The target was small ribosomal subunit protein uS19.

Target sequence: MSRSVWKGPFVDAYVLKKAAAVRESGRNEVIKIWSRRSTILPQFVGLTFGVYNGQKHIPVNVTEDMIGQKFGEYSPTRTYYGHAADKKAKRK

Starting nanobody, numbered sequentially along the chain: QVQLVETGGGLVQAGGSLRLSCATSGFTISGAIPGWYRQAPGKERELVASIDFFGYTYYADSVKGRFTISRDNAKNTISLEMNSLKPDDTAVYYCNIVIFRGGASHNWGQGTQVTVSS

In silico complex, binder last:
């Protein structure tokens, strides 16, 4: 049965692979990603991602309260068009 | 309609073991993100362990190697096996499930007390 309002979480496979590799290595490195739509998972807590915003990779340190949100919410684009509704990245 | 019920808490001596269980209903957990949080008196609630829908696990450094999270999708249960317990593990433990239904939502149980005596 199809659920028109339920979409399930999206995570690009390469994001999972990069995060697992960094976690296994124990190294403290910034993980460059372009996947703004990927869901922030619990396994990402404590890691720092460089999230692309169309110009540069914005550092995002993942905390517990970010689980379930998307990486793009923390790497705002500079584009503003017609409305004051653009959202600044929200710090914890 | 989403319900989470924790069991398995109690009093245990340091070095002992406990197994917490979280019975879930009102959704299928295979696409959700379960986790266990804890809150000690006077402290903020902290994530202890989580398991994503791919089966990857996260553990706080303070419990790594001692705690094991698991999920049984057929029984809609999430478990936390706690070994080598320390007095610092004393807290109320909460089951949490992130459900994706038009957006992410966190759903919390009522909590179960774990007390580790020295």
């Amino acid at each position: 049965m199809s659920r028109s309002v339920w979409k399930g979480p999206f995570v690009d496979a390469y994001v999972l692979k990069k995060a697992a590799a960094v976690r296994e290595s124990g190294r403290n490195e910034v993980i460059k990603i372009w996947s703004r739509r990927s869901t922030i998972l619990p396994q990402f807590v404590g890691l720092t991602f460089g999230v692309y915003n169309g110009q540069k990779h914005i550092p995002v340190n993942v905390t517990e309260d970010m689980i379930g949100q998307k990486f793009g919410e923390y790497s705002p684009t500079r584009t503003y068009y017609g409305h004051a509704a653009d959202k600044k990245a929200k710090r914890k | 309609q989403v319900q989470l019920v924790e069991t398995g808490g109690g009093l245990v001596q340091a070095g002992g073991s406990l197994r917490l269980s979280c019975a879930t209903s009102g959704f299928t957990i295979s696409g959700a993100i379960p986790g266990w949080y804890r809150q000690a008196p006077g402290k903020e609630r902290e994530l202890v362990a989580s398991i994503d829908f791919f089966g990857y696990t996260y553990y706080a450094d303070s419990v790594k190697g001692r705690f094991t999270i698991s999920r049984d999708n057929a029984k809609n249960t999430i478990s936390l096996e706690m070994n080598s317990l320390k007095p610092d593990d004393t807290a109320v433990y909460y089951c949490n499930i992130v459900i994706f239904r038009g957006g992410a939502s966190h759903n919390w149980g009522q909590g179960t007390q774990v007390t580790v005596s020295s």

All structures and binding outcomes here were computed, and none was tested experimentally.

## Variant 1

The F53W+Y58T variant was predicted to bind worse than the starting design, the initial reference. In the binder's CDR2, F53 had rested against target P9 and L41, and Y58 against R23, P42, Q43 and V45. Threonine could hardly span that surface, but without a reliable pose neither mutation could be singled out.

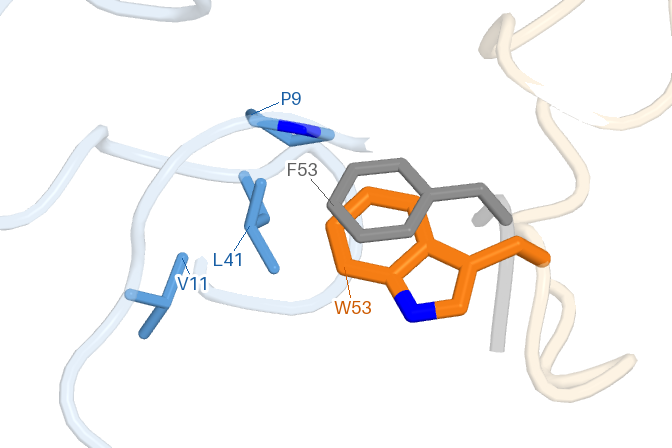
F53W near target P9, V11 and L41, with the old side chain gray, the new one orange and target residues blue. In every panel, a dashed line is a polar contact in that particular model; only those that persist from model to model count as bonds in the text.

## Variant 2

In silico, affinity improved with A104P+H106R, which became the reference. In CDR3, proline kept alanine's contact with target G68 and may have stiffened the loop. Arginine exchanged histidine's packing and backbone hydrogen bond at target I67 for a bond to the E64 backbone, an acidic neighborhood suited to its charge. Binder I33 also picked up target I67 and binder F54 reached V11, while binder F100 lost G8.

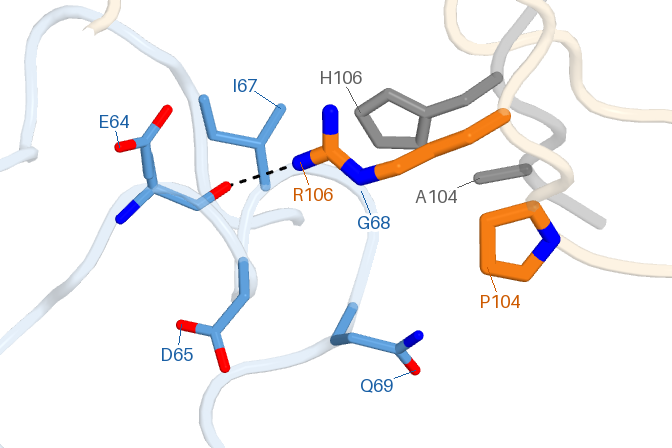
A104P and H106R beside target E64, D65, I67, G68 and Q69.

## Variant 3

S50P+Y56G impaired predicted binding. Proline kept serine's contact with target P42 and added Q43, but glycine gave up tyrosine's packing on Q43. Despite gains elsewhere, binder D52 and F53 both lost target L41 and binder I33 lost I67, suggesting that CDR2 sat less snugly.

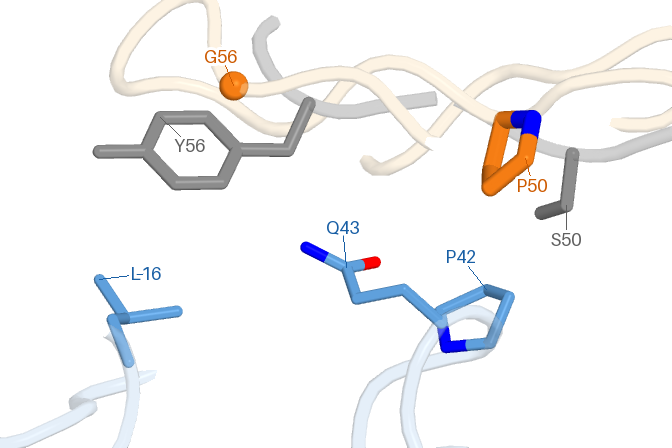
S50P and Y56G with target L16, P42 and Q43.

## Variant 4

G31S+F100L shifted modelled binding sharply for the worse. G31 in CDR1 had only grazed target G8 and P9, whereas F100 in CDR3 lay against P9, T39 and G68. Leucine may have covered that patch poorly, or serine may have crowded CDR1; no dependable pose emerged to decide.

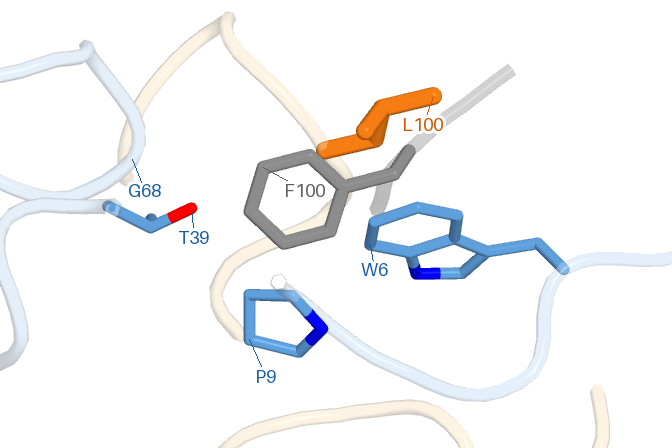
F100L among target W6, P9, T39 and G68.

## Variant 5

With F53W+Y56F+Y58T, the binder's predicted hold loosened. This added removal of the hydroxyl from Y56, which packed on target Q43, to the mutations of variant 1. Placement was again uncertain, leaving the shared F53W and Y58T both under suspicion.

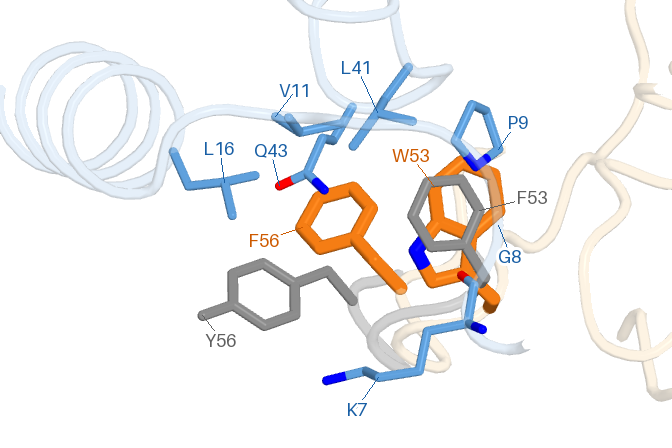
F53W and Y56F near target P9, V11, L41 and Q43.

## Variant 6

The I33V+F54Y+Y56F variant was expected to bind less well, and its pose was unresolved. Binder I33 had bridged target P42 and I67, and binder F54 had nestled against V11, L16 and L41. Shortening the former or adding a hydroxyl to the latter could have disturbed these nonpolar contacts, though Y56F was not excluded.

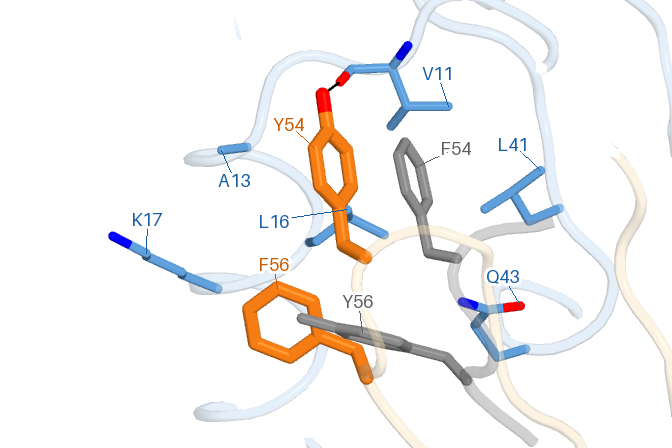
F54Y and Y56F near target V11, L16, L41 and Q43.

## Variant 7

Computed affinity for F100Y+R106H fell far below the reference, with no trustworthy pose. The reversion removed the arginine that bonded to target E64. Since histidine had been tolerated in the starting design, the added hydroxyl at position 100 seemed the likelier culprit.

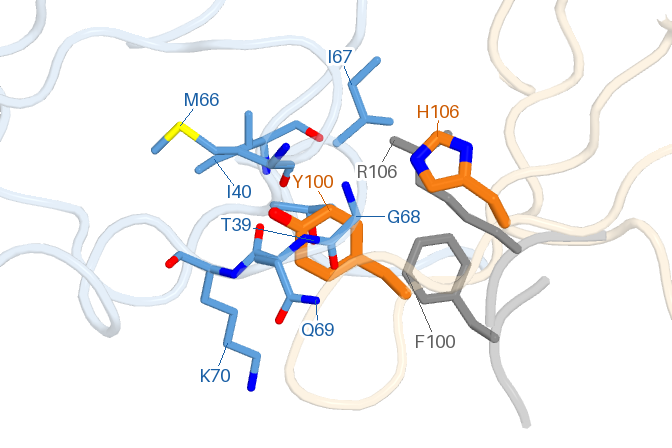
F100Y and R106H, laid onto the reference pose, near target T39, I67 and G68.

## Variant 8

F100R+S105K brought a severe predicted impairment. Binder S105 had made no lasting contact, while F100R traded the ring against target P9, T39 and G68 for a flexible, charged chain. That trade plausibly mattered more, although the binder could not be placed with confidence.

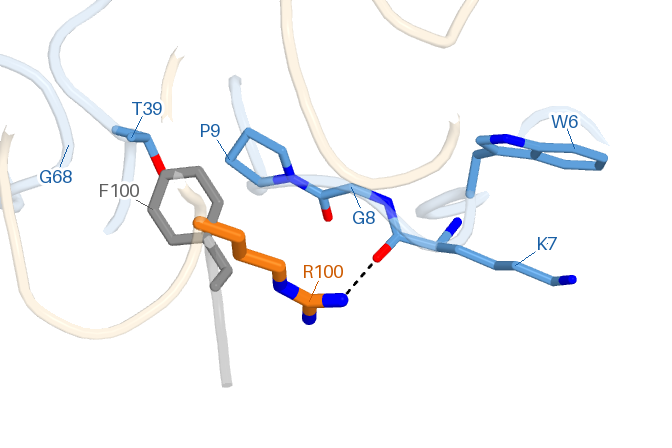
F100R near target G8, P9, T39 and G68.

## Variant 9

Placed in the reference, D52F+F100I shifted computed binding very unfavorably and left the pose undetermined. Binder D52 had touched target L41 and hydrogen-bonded to Q43; phenylalanine could not make that bond and may have been too bulky. Every replacement of F100 had now accompanied a large decline, though always with a second mutation.

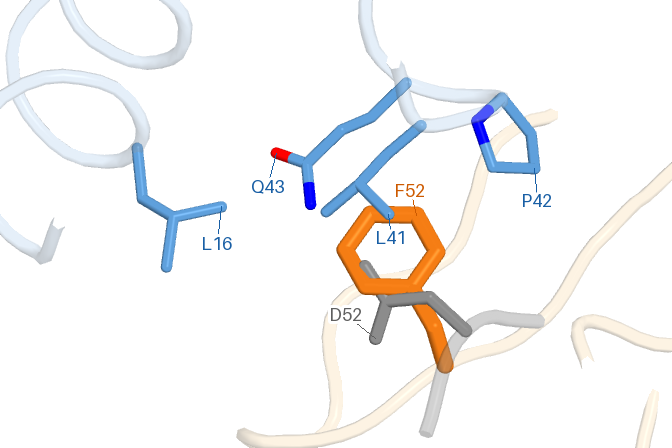
D52F, laid onto the reference pose, beside target L16, L41, P42 and Q43.

## Variant 10

With D52S+R106Y, the modelled grip weakened greatly. The mutations replaced the side chains that hydrogen-bonded to target Q43 and the E64 backbone, and removed a positive charge near E64 and D65. Lacking a credible pose, the model could not apportion the loss.

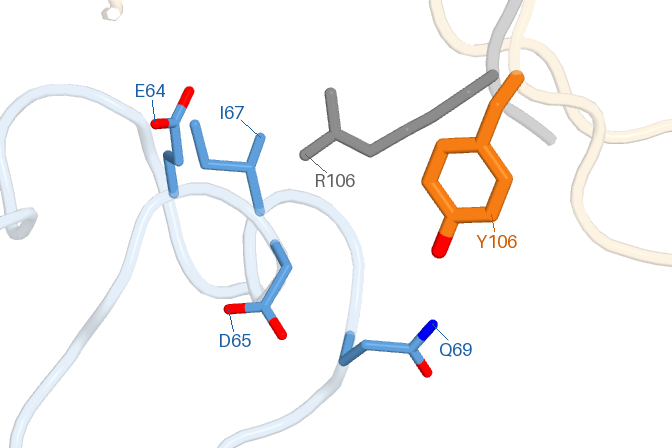
R106Y, laid onto the reference pose, near target E64, D65, I67 and Q69.

## Variant 11

The S30Y+Y58F variant was predicted to bind far worse and found no convincing placement. Binder S30 had no persistent target contact, and phenylalanine retained the ring with which Y58 met target P42 and Q43. The earlier contacts did not explain so large a drop.

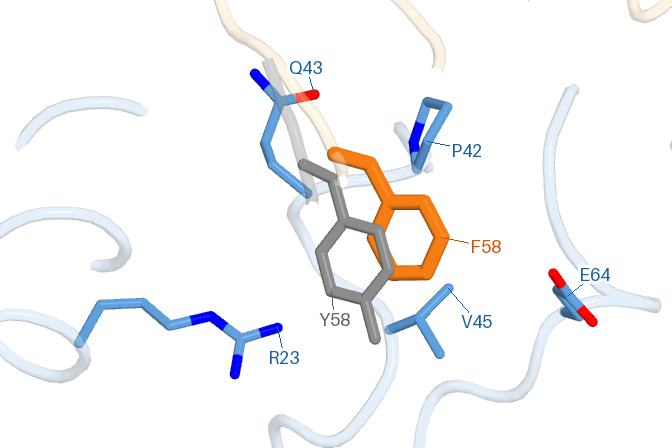
Y58F near target R23, P42, Q43, V45 and E64.

## Variant 12

In silico, affinity declined with F53H+P104R, and the pose shifted. Histidine kept target P9 but lost L41, while arginine traded proline's packing on G68 for a hydrogen bond to the E64 backbone. Binder I33, D52 and F54 lost I67, L41 and V11, respectively, so the new bond apparently could not offset poorer nonpolar packing.

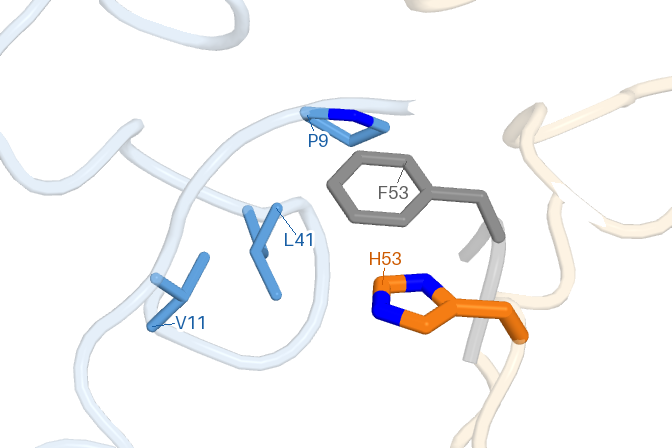
F53H beside target P9, V11 and L41.

## Variant 13

F53W+Y56F+V98I enhanced predicted binding and became the reference. The larger tryptophan kept target P9 and L41 and added G8, while phenylalanine preserved packing on Q43 without a hydroxyl. In CDR3, isoleucine settled against target I67, which valine had only brushed. Variant 5 had shared both CDR2 mutations, so keeping Y58, gaining I98, or both made the difference.

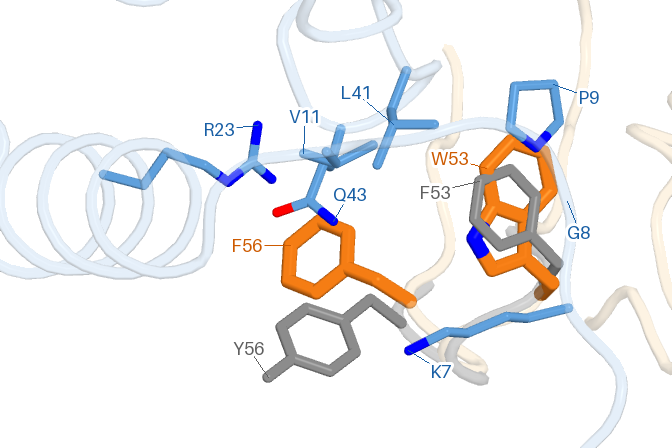
F53W and Y56F near target G8, P9, L41 and Q43.

## Variant 14

S50G+D52A shifted modelled binding favorably, and both were carried into the new reference. Glycine scarcely reached target P42, and alanine kept L41 but surrendered aspartate's hydrogen bond to Q43, which was evidently dispensable here. Smaller side chains may have let neighbors settle closer: binder W53 gained target F10 and V11, and framework L47 gained P42, although binder Y58 lost V45.

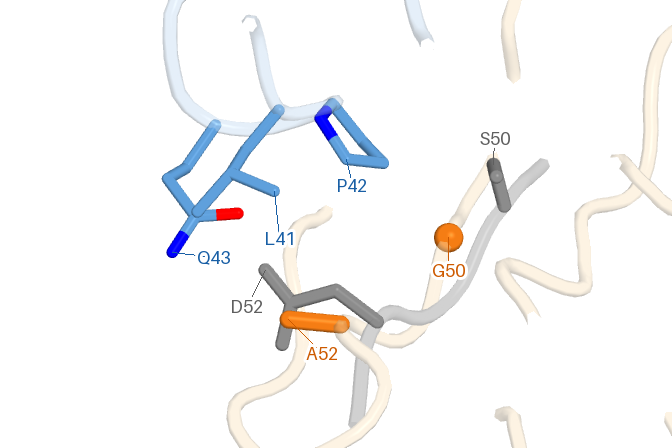
S50G and D52A facing target L41, P42 and Q43.

## Variant 15

With W53Q+F56Y, the computed hold slackened. Glutamine hydrogen-bonded to the target P9 backbone but gave up tryptophan's packing across P9, F10, V11, T39 and L41, and binder F54 also lost L41. The restored tyrosine kept Q43 and added L16, so the missing indole was the more probable cause.

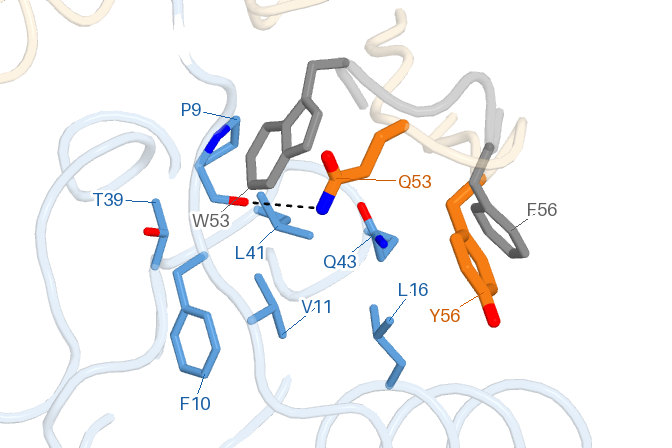
W53Q and F56Y near target P9, F10, V11, L16, L41 and Q43.

## Variant 16

The I33V+A52Q variant was expected to bind much worse, and no firm pose resulted. Valine shortened the side chain spanning target P42 and I67, as in variant 6, while glutamine put polar bulk where alanine had met L41. Either could have been responsible.

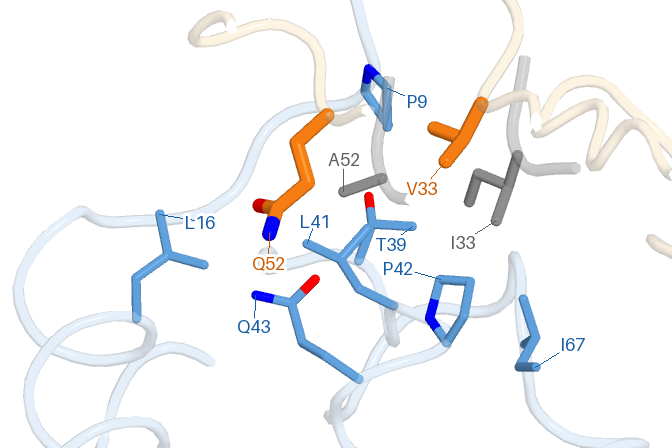
I33V and A52Q near target L41, P42, Q43 and I67.

## The resulting design

Variant 14 was the best overall, carrying S50G+D52A+F53W+Y56F+V98I+A104P+H106R. It was predicted to bind far better than the start, with a moderately confident interface.

Final sequence: QVQLVETGGGLVQAGGSLRLSCATSGFTISGAIPGWYRQAPGKERELVAGIAWFGFTYYADSVKGRFTISRDNAKNTISLEMNSLKPDDTAVYYCNIIIFRGGPSRNWGQGTQVTVSS

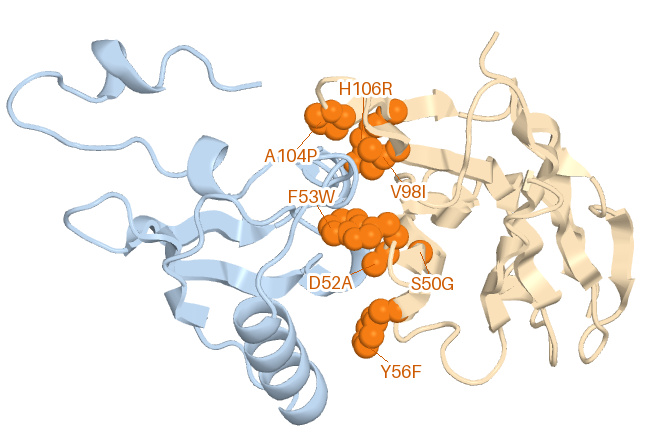
The final complex, target pale blue and binder pale orange, with side chains that differ from the start as orange spheres.

The predictions favored broad nonpolar packing. Binder W53 and F54 together covered target P9, F10, V11, L16, T39 and L41, while binder F56 and Y58 set aromatic rings along P42 and Q43, with small residues at binder positions 50 and 52. Binder I33 and I98 supplied aliphatic contacts to target I67, and binder F100 and P104 lay against G68. Positive charge suited the acidic edge: framework R45 formed salt bridges with target E64 and D65, and binder R106 hydrogen-bonded to the E64 and I67 backbone. Framework Y37 and L47 also met E64.

Because mutations always came in groups, the cautions remained inferences. The models chiefly disfavored replacing F100, and also variants with smaller polar residues at 53, bulk at 52, a shortened I33, or changes to Y58 or R106.